# Fitting a helical minibinder to TsaB

The surface this binder covers on TsaB is mostly helical, with nonpolar side chains lying among charged and polar ones. TsaB is the dimerization subunit of the bacterial tRNA threonylcarbamoyltransferase complex, and the binder is a 65-residue miniprotein that meets it with two helices.

Target sequence: MFLFINTSENKKLTAALVSDKRAVLDKINLEINQNHSEKLLPAVEKILKRNKIVLKDLAGVGVAAGPGSFTGVRVGVAATNALGFALDIPVVGVKCEKGKNLIREAFGNFEAGKFSRPAMPVYKI

Starting binder: GESERERRRRLARRLRDDFQRRLAAIIEEFESAPDLDSEEVQFEFDRKLDEALADYFRKVAKLQQ

The two are predicted to dock like this:
Amino acid sequence: MFLFINTSENKKLTAALVSDKRAVLDKINLEINQNHSEKLLPAVEKILKRNKIVLKDLAGVGVAAGPGSFTGVRVGVAATNALGFALDIPVVGVKCEKGKNLIREAFGNFEAGKFSRPAMPVYKI
Amino acid sequence: GESERERRRRLARRLRDDFQRRLAAIIEEFESAPDLDSEEVQFEFDRKLDEALADYFRKVAKLQQ
């Protein structure tokens, strides 16, 4: 299982779960108001619980590395790096660009062994 | 069993709630800083986030064992 986190937008938070067959099994999109820190961990807990998996079932974690929300990107990147460290699993950061399928790119890099450690936020362009 | 899994989930939620107060304090401290563009302020914020989140996920993973 591969977890993807996107906290790069001020008004939206995404958590997604991707199978080893490249299928997005589940996705949570939350409307937020710059309160990423309050919403991220509950969202991660919720997507794992409703798919009946635990943290140890994760094989990798991906994150939208920005550019985007200053605090939001940092919280997401920190959470992804913390998961990678705590579980001893690879992490992948992907740059946010309009029209880009961030989940597919993150999972593609994960499958190809293209890890970025630590994941680094991309601030203002 | 299922009841033990449910008990671990309840304990994990309690751990998450306590941790979320810690996280809110870290973010409030950062957002109250006089110069958010300061490299020192940003480094300290990132360091505190990394430490708190790593501690949280380590505890949750251990609870789910």

All structures and outcomes here come from computer prediction, not laboratory measurement. Each step mutates the parent, meaning the best binder so far, and is compared with it.

## Step 1: isoleucine 27 to phenylalanine

Q: What does mutating isoleucine 27 to phenylalanine in helix 1 do?

A: Predicted binding is about the same, so the parent stays. Isoleucine touches the target's Ser37, and the larger ring also reaches Thr71 and Val75. Covering more surface does not necessarily improve a design.

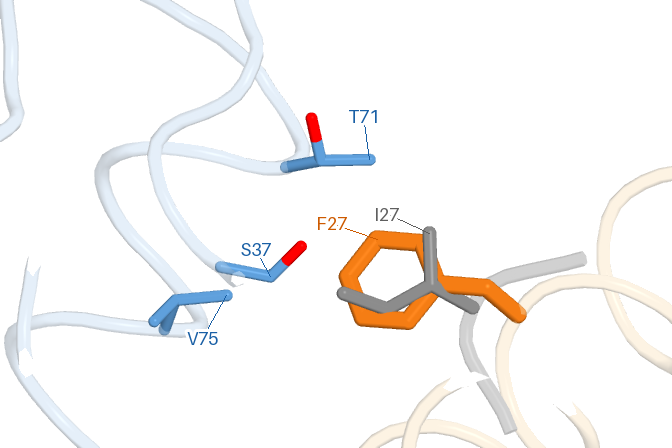
Isoleucine 27 to phenylalanine, with the old side chain gray, the new one orange, and target Ser37, Thr71 and Val75 blue. In every panel, a dashed line is a polar contact in that particular model; a bond that most other predictions lack is treated as absent in the text.

## Step 2: arginine 5 to glutamate

Q: Does a charge reversal early in helix 1, arginine 5 to glutamate, matter?

A: It leaves predicted binding essentially unchanged and is not kept. Neither side chain makes lasting contact with the target, which probably explains the indifference.

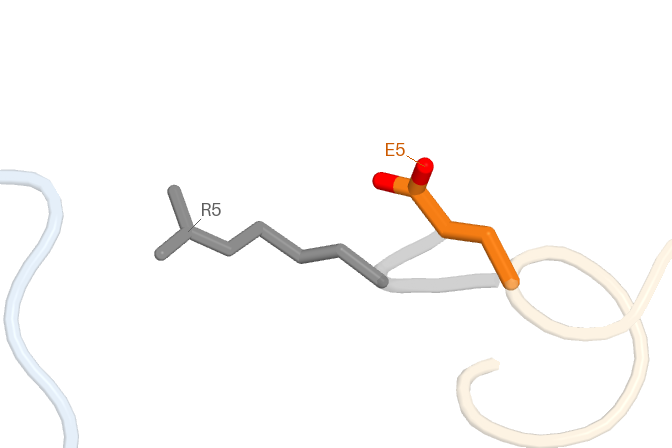
Arginine 5 to glutamate, with no target residue near enough to draw.

## Step 3: arginine 58 to glutamine and alanine 61 to lysine

Q: How do arginine 58 to glutamine and alanine 61 to lysine, both in helix 2, fare together?

A: Predicted binding is stronger, and both are carried forward. The old residues only graze the target. Gln58 now rests on target Ala86, while Lys61 lies against Ala86 and Leu87 and hydrogen bonds to the Ala86 backbone. This firmer seating seems to outweigh binder Leu49 losing target Ala78, though neither mutation can be credited alone.

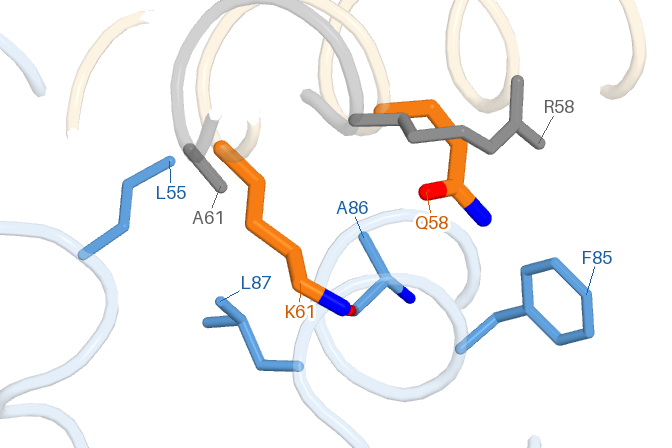
Arginine 58 to glutamine and alanine 61 to lysine, with target Leu55, Phe85, Ala86 and Leu87.

## Step 4: glutamine 64 to asparagine

Q: What follows from glutamine 64 to asparagine, at the end of helix 2?

A: Predicted binding is weaker, and glutamine stays. It touches target Val54 and hydrogen bonds to the backbone of target Leu55. Asparagine holds neither contact, presumably because its amide sits on a chain one carbon shorter.

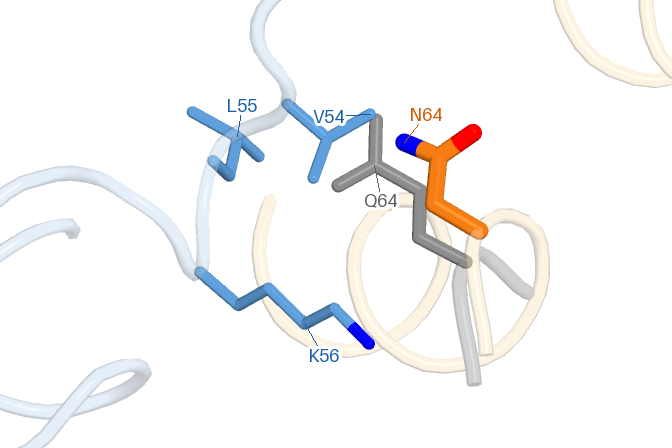
Glutamine 64 to asparagine, with target Val54, Leu55 and Lys56.

## Step 5: leucine 53 to phenylalanine

Q: How does the design respond to leucine 53 to phenylalanine, midway along helix 2?

A: With stronger predicted binding, it becomes the parent. The ring keeps leucine's contacts with target Leu41, Ala78 and Ala79 and adds Val75, suggesting that it fills this nonpolar patch better. Elsewhere, binder Ile27 gains target Thr71, and binder Gln20 loses a hydrogen bond to the target's Glu38 backbone.

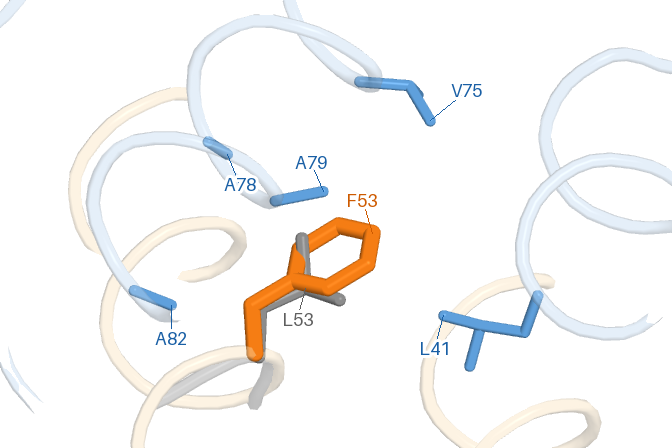
Leucine 53 to phenylalanine, with target Leu41, Val75, Ala78, Ala79 and Ala82.

## Step 6: isoleucine 27 to arginine and valine 60 to serine

Q: What comes of pairing isoleucine 27 to arginine in helix 1 with valine 60 to serine in helix 2?

A: Predicted binding is far weaker, and both are dropped. Arg27 trades contact with target Thr71 for a salt bridge to Glu38, while the small, polar Ser60 loses valine's hold on target Leu55. Binder Phe45 picks up target Thr71. Lost nonpolar packing may outweigh the salt bridge, but the two effects cannot be separated.

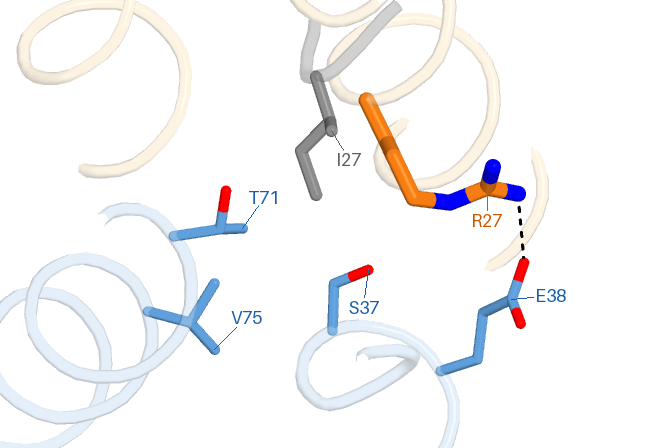
Isoleucine 27 to arginine, with target Ser37, Glu38, Thr71 and Val75.

## Step 7: glutamine 42 to isoleucine

Q: What is the effect of glutamine 42 to isoleucine, early in helix 2?

A: The mutation strengthens predicted binding and is kept. Both residues touch target Phe70, but isoleucine gives up a hydrogen bond to target Arg74, and binder Ile27 slips off target Thr71. A nonpolar neighbor for the Phe70 ring appears to be worth more than these losses.

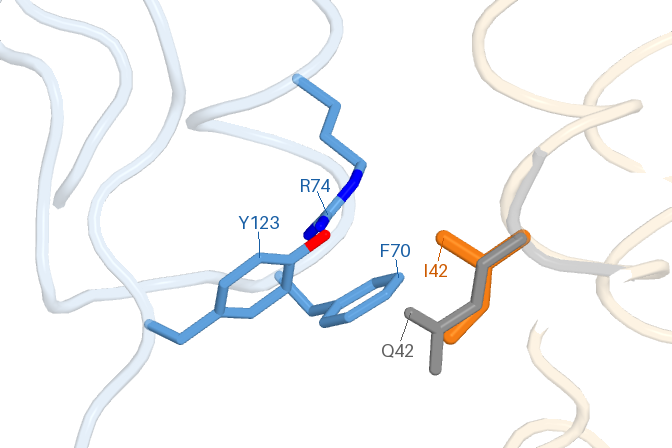
Glutamine 42 to isoleucine, with target Phe70, Arg74 and Tyr123.

## Step 8: phenylalanine 19 to asparagine

Q: How does phenylalanine 19 to asparagine, in helix 1, turn out?

A: Predicted binding is stronger, making this the parent. The small amide touches target Leu41, as the ring does in the previous design. Binder Gln20 gains target Glu38, and binder Ile27 regains target Thr71. Helix 1 may settle better without the ring, though the contact at position 19 itself does not explain the gain.

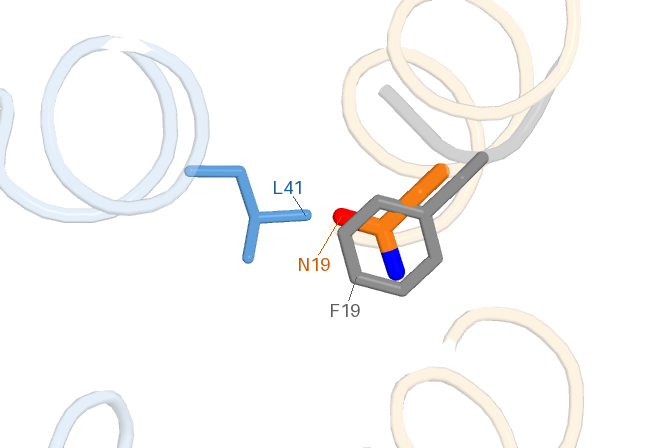
Phenylalanine 19 to asparagine, with target Leu41.

## Step 9: phenylalanine 45 to tyrosine

Q: What happens when phenylalanine 45 to tyrosine adds a hydroxyl to helix 2?

A: Predicted binding weakens, so phenylalanine remains. Tyrosine still touches target Phe70 and Arg74 and adds a hydrogen bond to Thr71. Its neighbors shift: binder Glu31 also bonds to Thr71, binder Asp46 leans on Arg74, and binder Leu36 replaces Phe30 against Phe70. The rearrangement, or stripping water from the hydroxyl, may cost more than the new bonds repay.

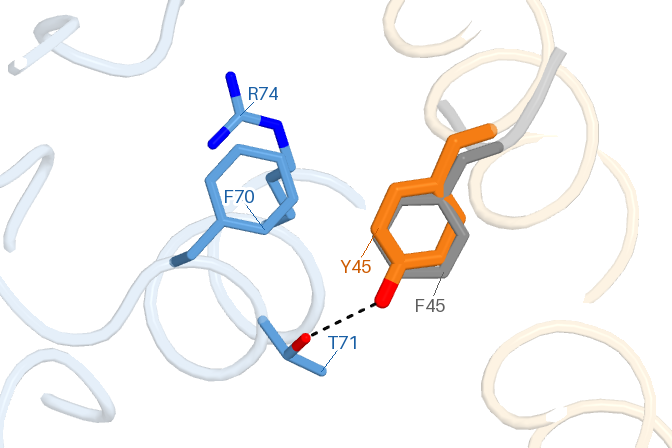
Phenylalanine 45 to tyrosine, with target Phe70, Thr71 and Arg74.

## Step 10: glutamine 20 to lysine

Q: Does glutamine 20 to lysine in helix 1 make a difference?

A: Predicted binding holds about level, and the parent stands. Both side chains lie against target Glu38, and despite the opposite charges, lysine forms no salt bridge with it.

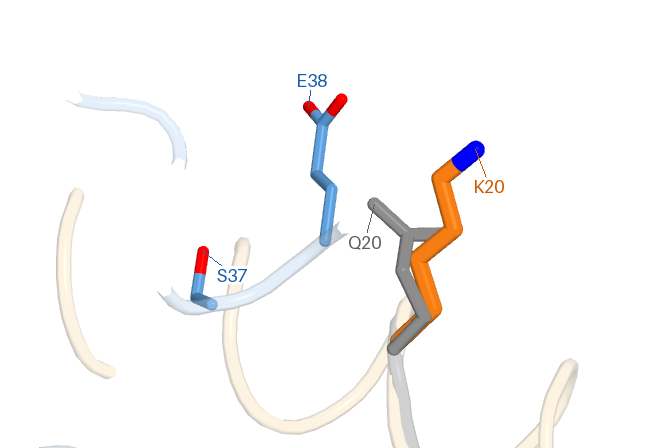
Glutamine 20 to lysine, with target Ser37 and Glu38.

## Step 11: leucine 23 to methionine

Q: What about leucine 23 to methionine, a turn further along helix 1?

A: There is little change in predicted binding, so leucine stays. Flexible methionine keeps target Ser37 and reaches Val75, while binder Phe45 loses target Phe70. The gain and loss may cancel.

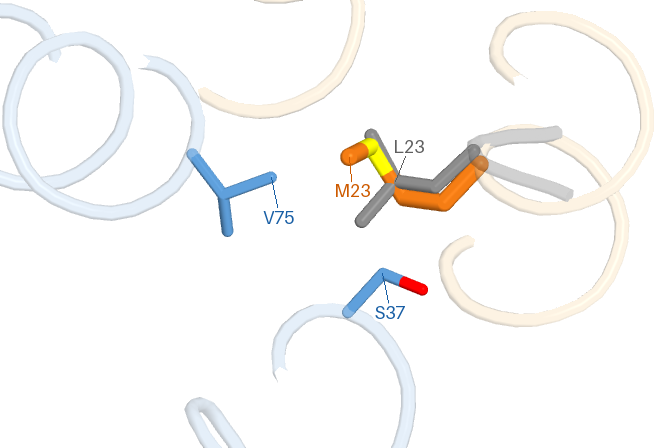
Leucine 23 to methionine, with target Ser37 and Val75.

## Step 12: leucine 23 to valine and valine 60 to isoleucine

Q: How does leucine 23 to valine fare alongside valine 60 to isoleucine?

A: Predicted binding is similar to the parent's, and neither is adopted. Position 23 still meets target Ser37, and position 60 still meets target Leu55. Taken together, these modest nonpolar exchanges seem to preserve the fit.

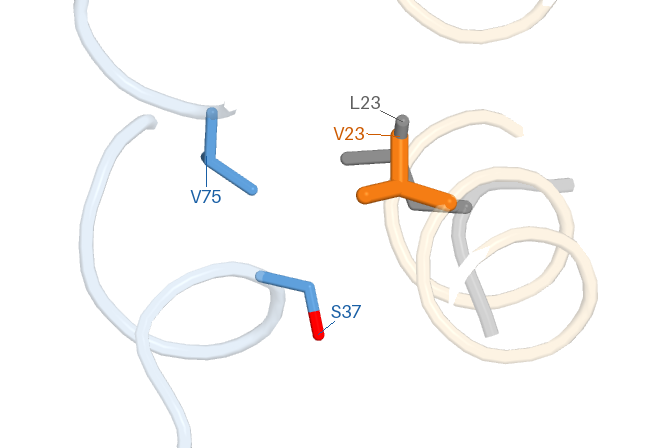
Leucine 23 to valine, with target Ser37 and Val75.

## Step 13: leucine 23 to phenylalanine and glutamine 58 to methionine

Q: What results from leucine 23 to phenylalanine with glutamine 58 to methionine?

A: The pair makes predicted binding much weaker and is discarded. Position 23 moves from target Ser37 to Leu41, while Met58 keeps target Ala86. Binder Arg16, Asn19 and Phe45 lose target Pro42, Leu41 and Phe70, respectively, although binder Leu49 gains Val75 and binder Phe57 gains Leu55. The ring may crowd helix 1 out of place, but neither mutation is tested alone.

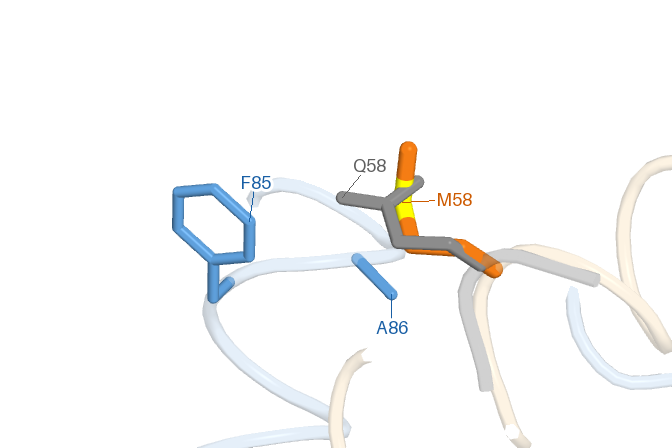
Glutamine 58 to methionine, with target Phe85 and Ala86.

## Step 14: arginine 16 to tyrosine

Q: Where does arginine 16 to tyrosine, in helix 1, leave the design?

A: Predicted binding is weaker, and arginine is retained. Tyrosine preserves contact with target Leu41 and Pro42 but cannot form the salt bridge to Glu45, a likely cause of the decline. Binder Asn19 also loses target Leu41, binder Gln20 swaps target Glu38 for a hydrogen bond to the Ser37 backbone, and binder Leu49 gains target Val75.

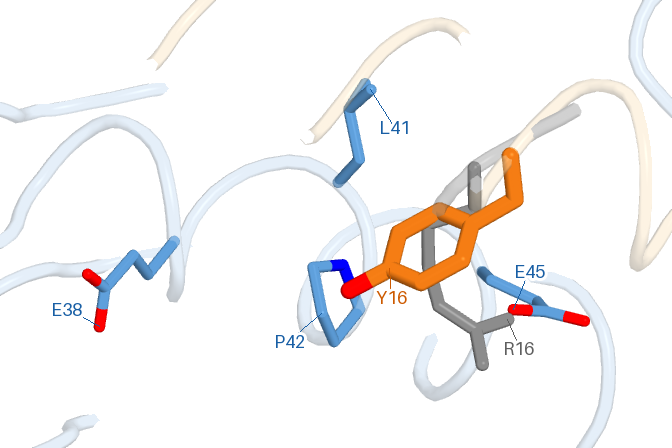
Arginine 16 to tyrosine, with target Glu38, Leu41, Pro42 and Glu45.

## Step 15: aspartate 50 to valine and lysine 61 to isoleucine

Q: What do aspartate 50 to valine and lysine 61 to isoleucine do in helix 2?

A: Together they give stronger predicted binding, and both are kept. Val50 sits against target Ala78, which aspartate only brushes. Ile61 gives up lysine's backbone hydrogen bond but nestles among target Leu55, Lys56, Ala86 and Leu87. Binder Asp46 and Leu49 gain packing against target Arg74 and Ala78, while binder Phe45 and Gln58 lose target Phe70 and Ala86. Nonpolar side chains plausibly suit these largely nonpolar sites, though each mutation's share is unknown.

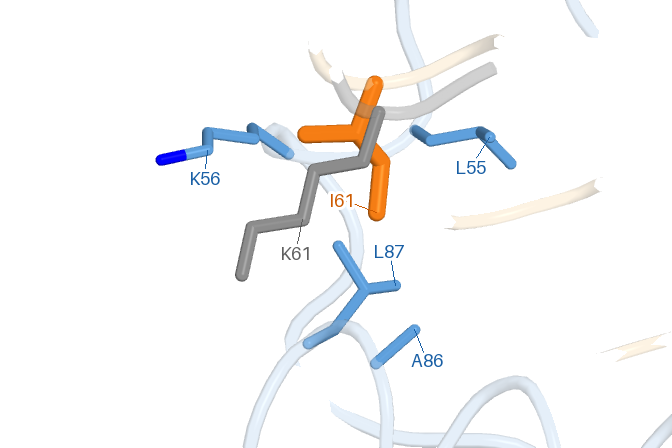
Lysine 61 to isoleucine, with target Leu55, Lys56, Ala86 and Leu87.

## Step 16: phenylalanine 53 to tyrosine

Q: How does phenylalanine 53 to tyrosine compare with the parent?

A: Predicted binding is much the same, and phenylalanine stays. Either ring contacts target Leu41, Val75, Ala78 and Ala79. The hydroxyl appears to be tolerated but makes no hydrogen bond to the target.

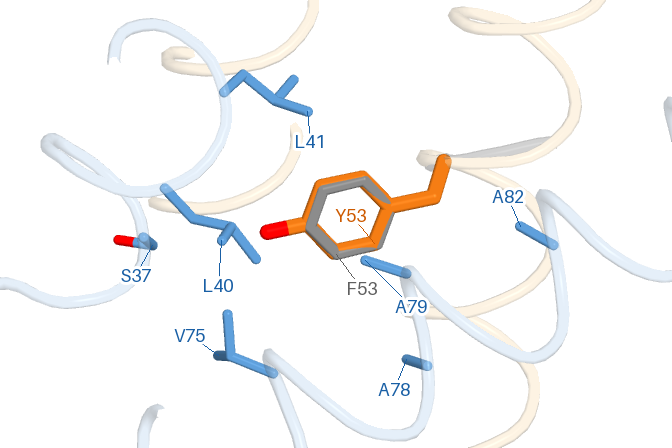
Phenylalanine 53 to tyrosine, with target residues including Leu41, Val75, Ala78 and Ala79.

## The resulting design

The best design comes from step 15, with far stronger predicted binding than the start and a confidently modelled interface. Its new residues are Asn19, Ile42, Val50, Phe53, Gln58 and Ile61.

Final binder: GESERERRRRLARRLRDDNQRRLAAIIEEFESAPDLDSEEVIFEFDRKLVEAFADYFQKVIKLQQ

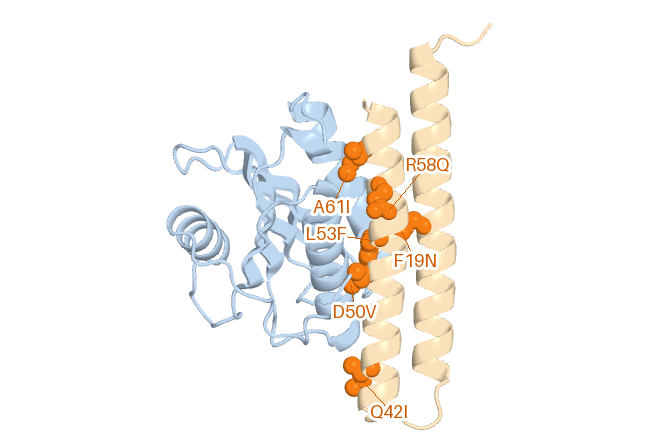
The whole final complex, with the target pale blue, the binder pale orange and side chains that differ from the start as orange spheres.

## What TsaB wants from a binder

The predictions favor a largely nonpolar face on helix 2. An aromatic ring at binder position 53 covers target Leu41, Val75, Ala78 and Ala79, beside the broad contacts of the binder's unmutated Phe57. Branched nonpolar residues suit position 42 against target Phe70 and, judging from paired mutations, positions 50, 60 and 61 against target Ala78, Leu55 and Leu87.

The favored polar contacts are specific: binder Arg16 pairs with target Glu45, and binder Gln64 reaches the target's Leu55 backbone. Binder Asp46 also pairs with target Arg74, though its value is untested. On helix 1, asparagine is preferred to phenylalanine at 19, and position 23 accepts medium-sized nonpolar side chains.

The predictions argue against shortening position 64, replacing Arg16 with tyrosine, or adding a hydroxyl to the ring at 45. The largest losses come from arginine at 27 with serine at 60, and from phenylalanine at 23 with methionine at 58. A new hydrogen bond or salt bridge is best judged together with the packing it displaces.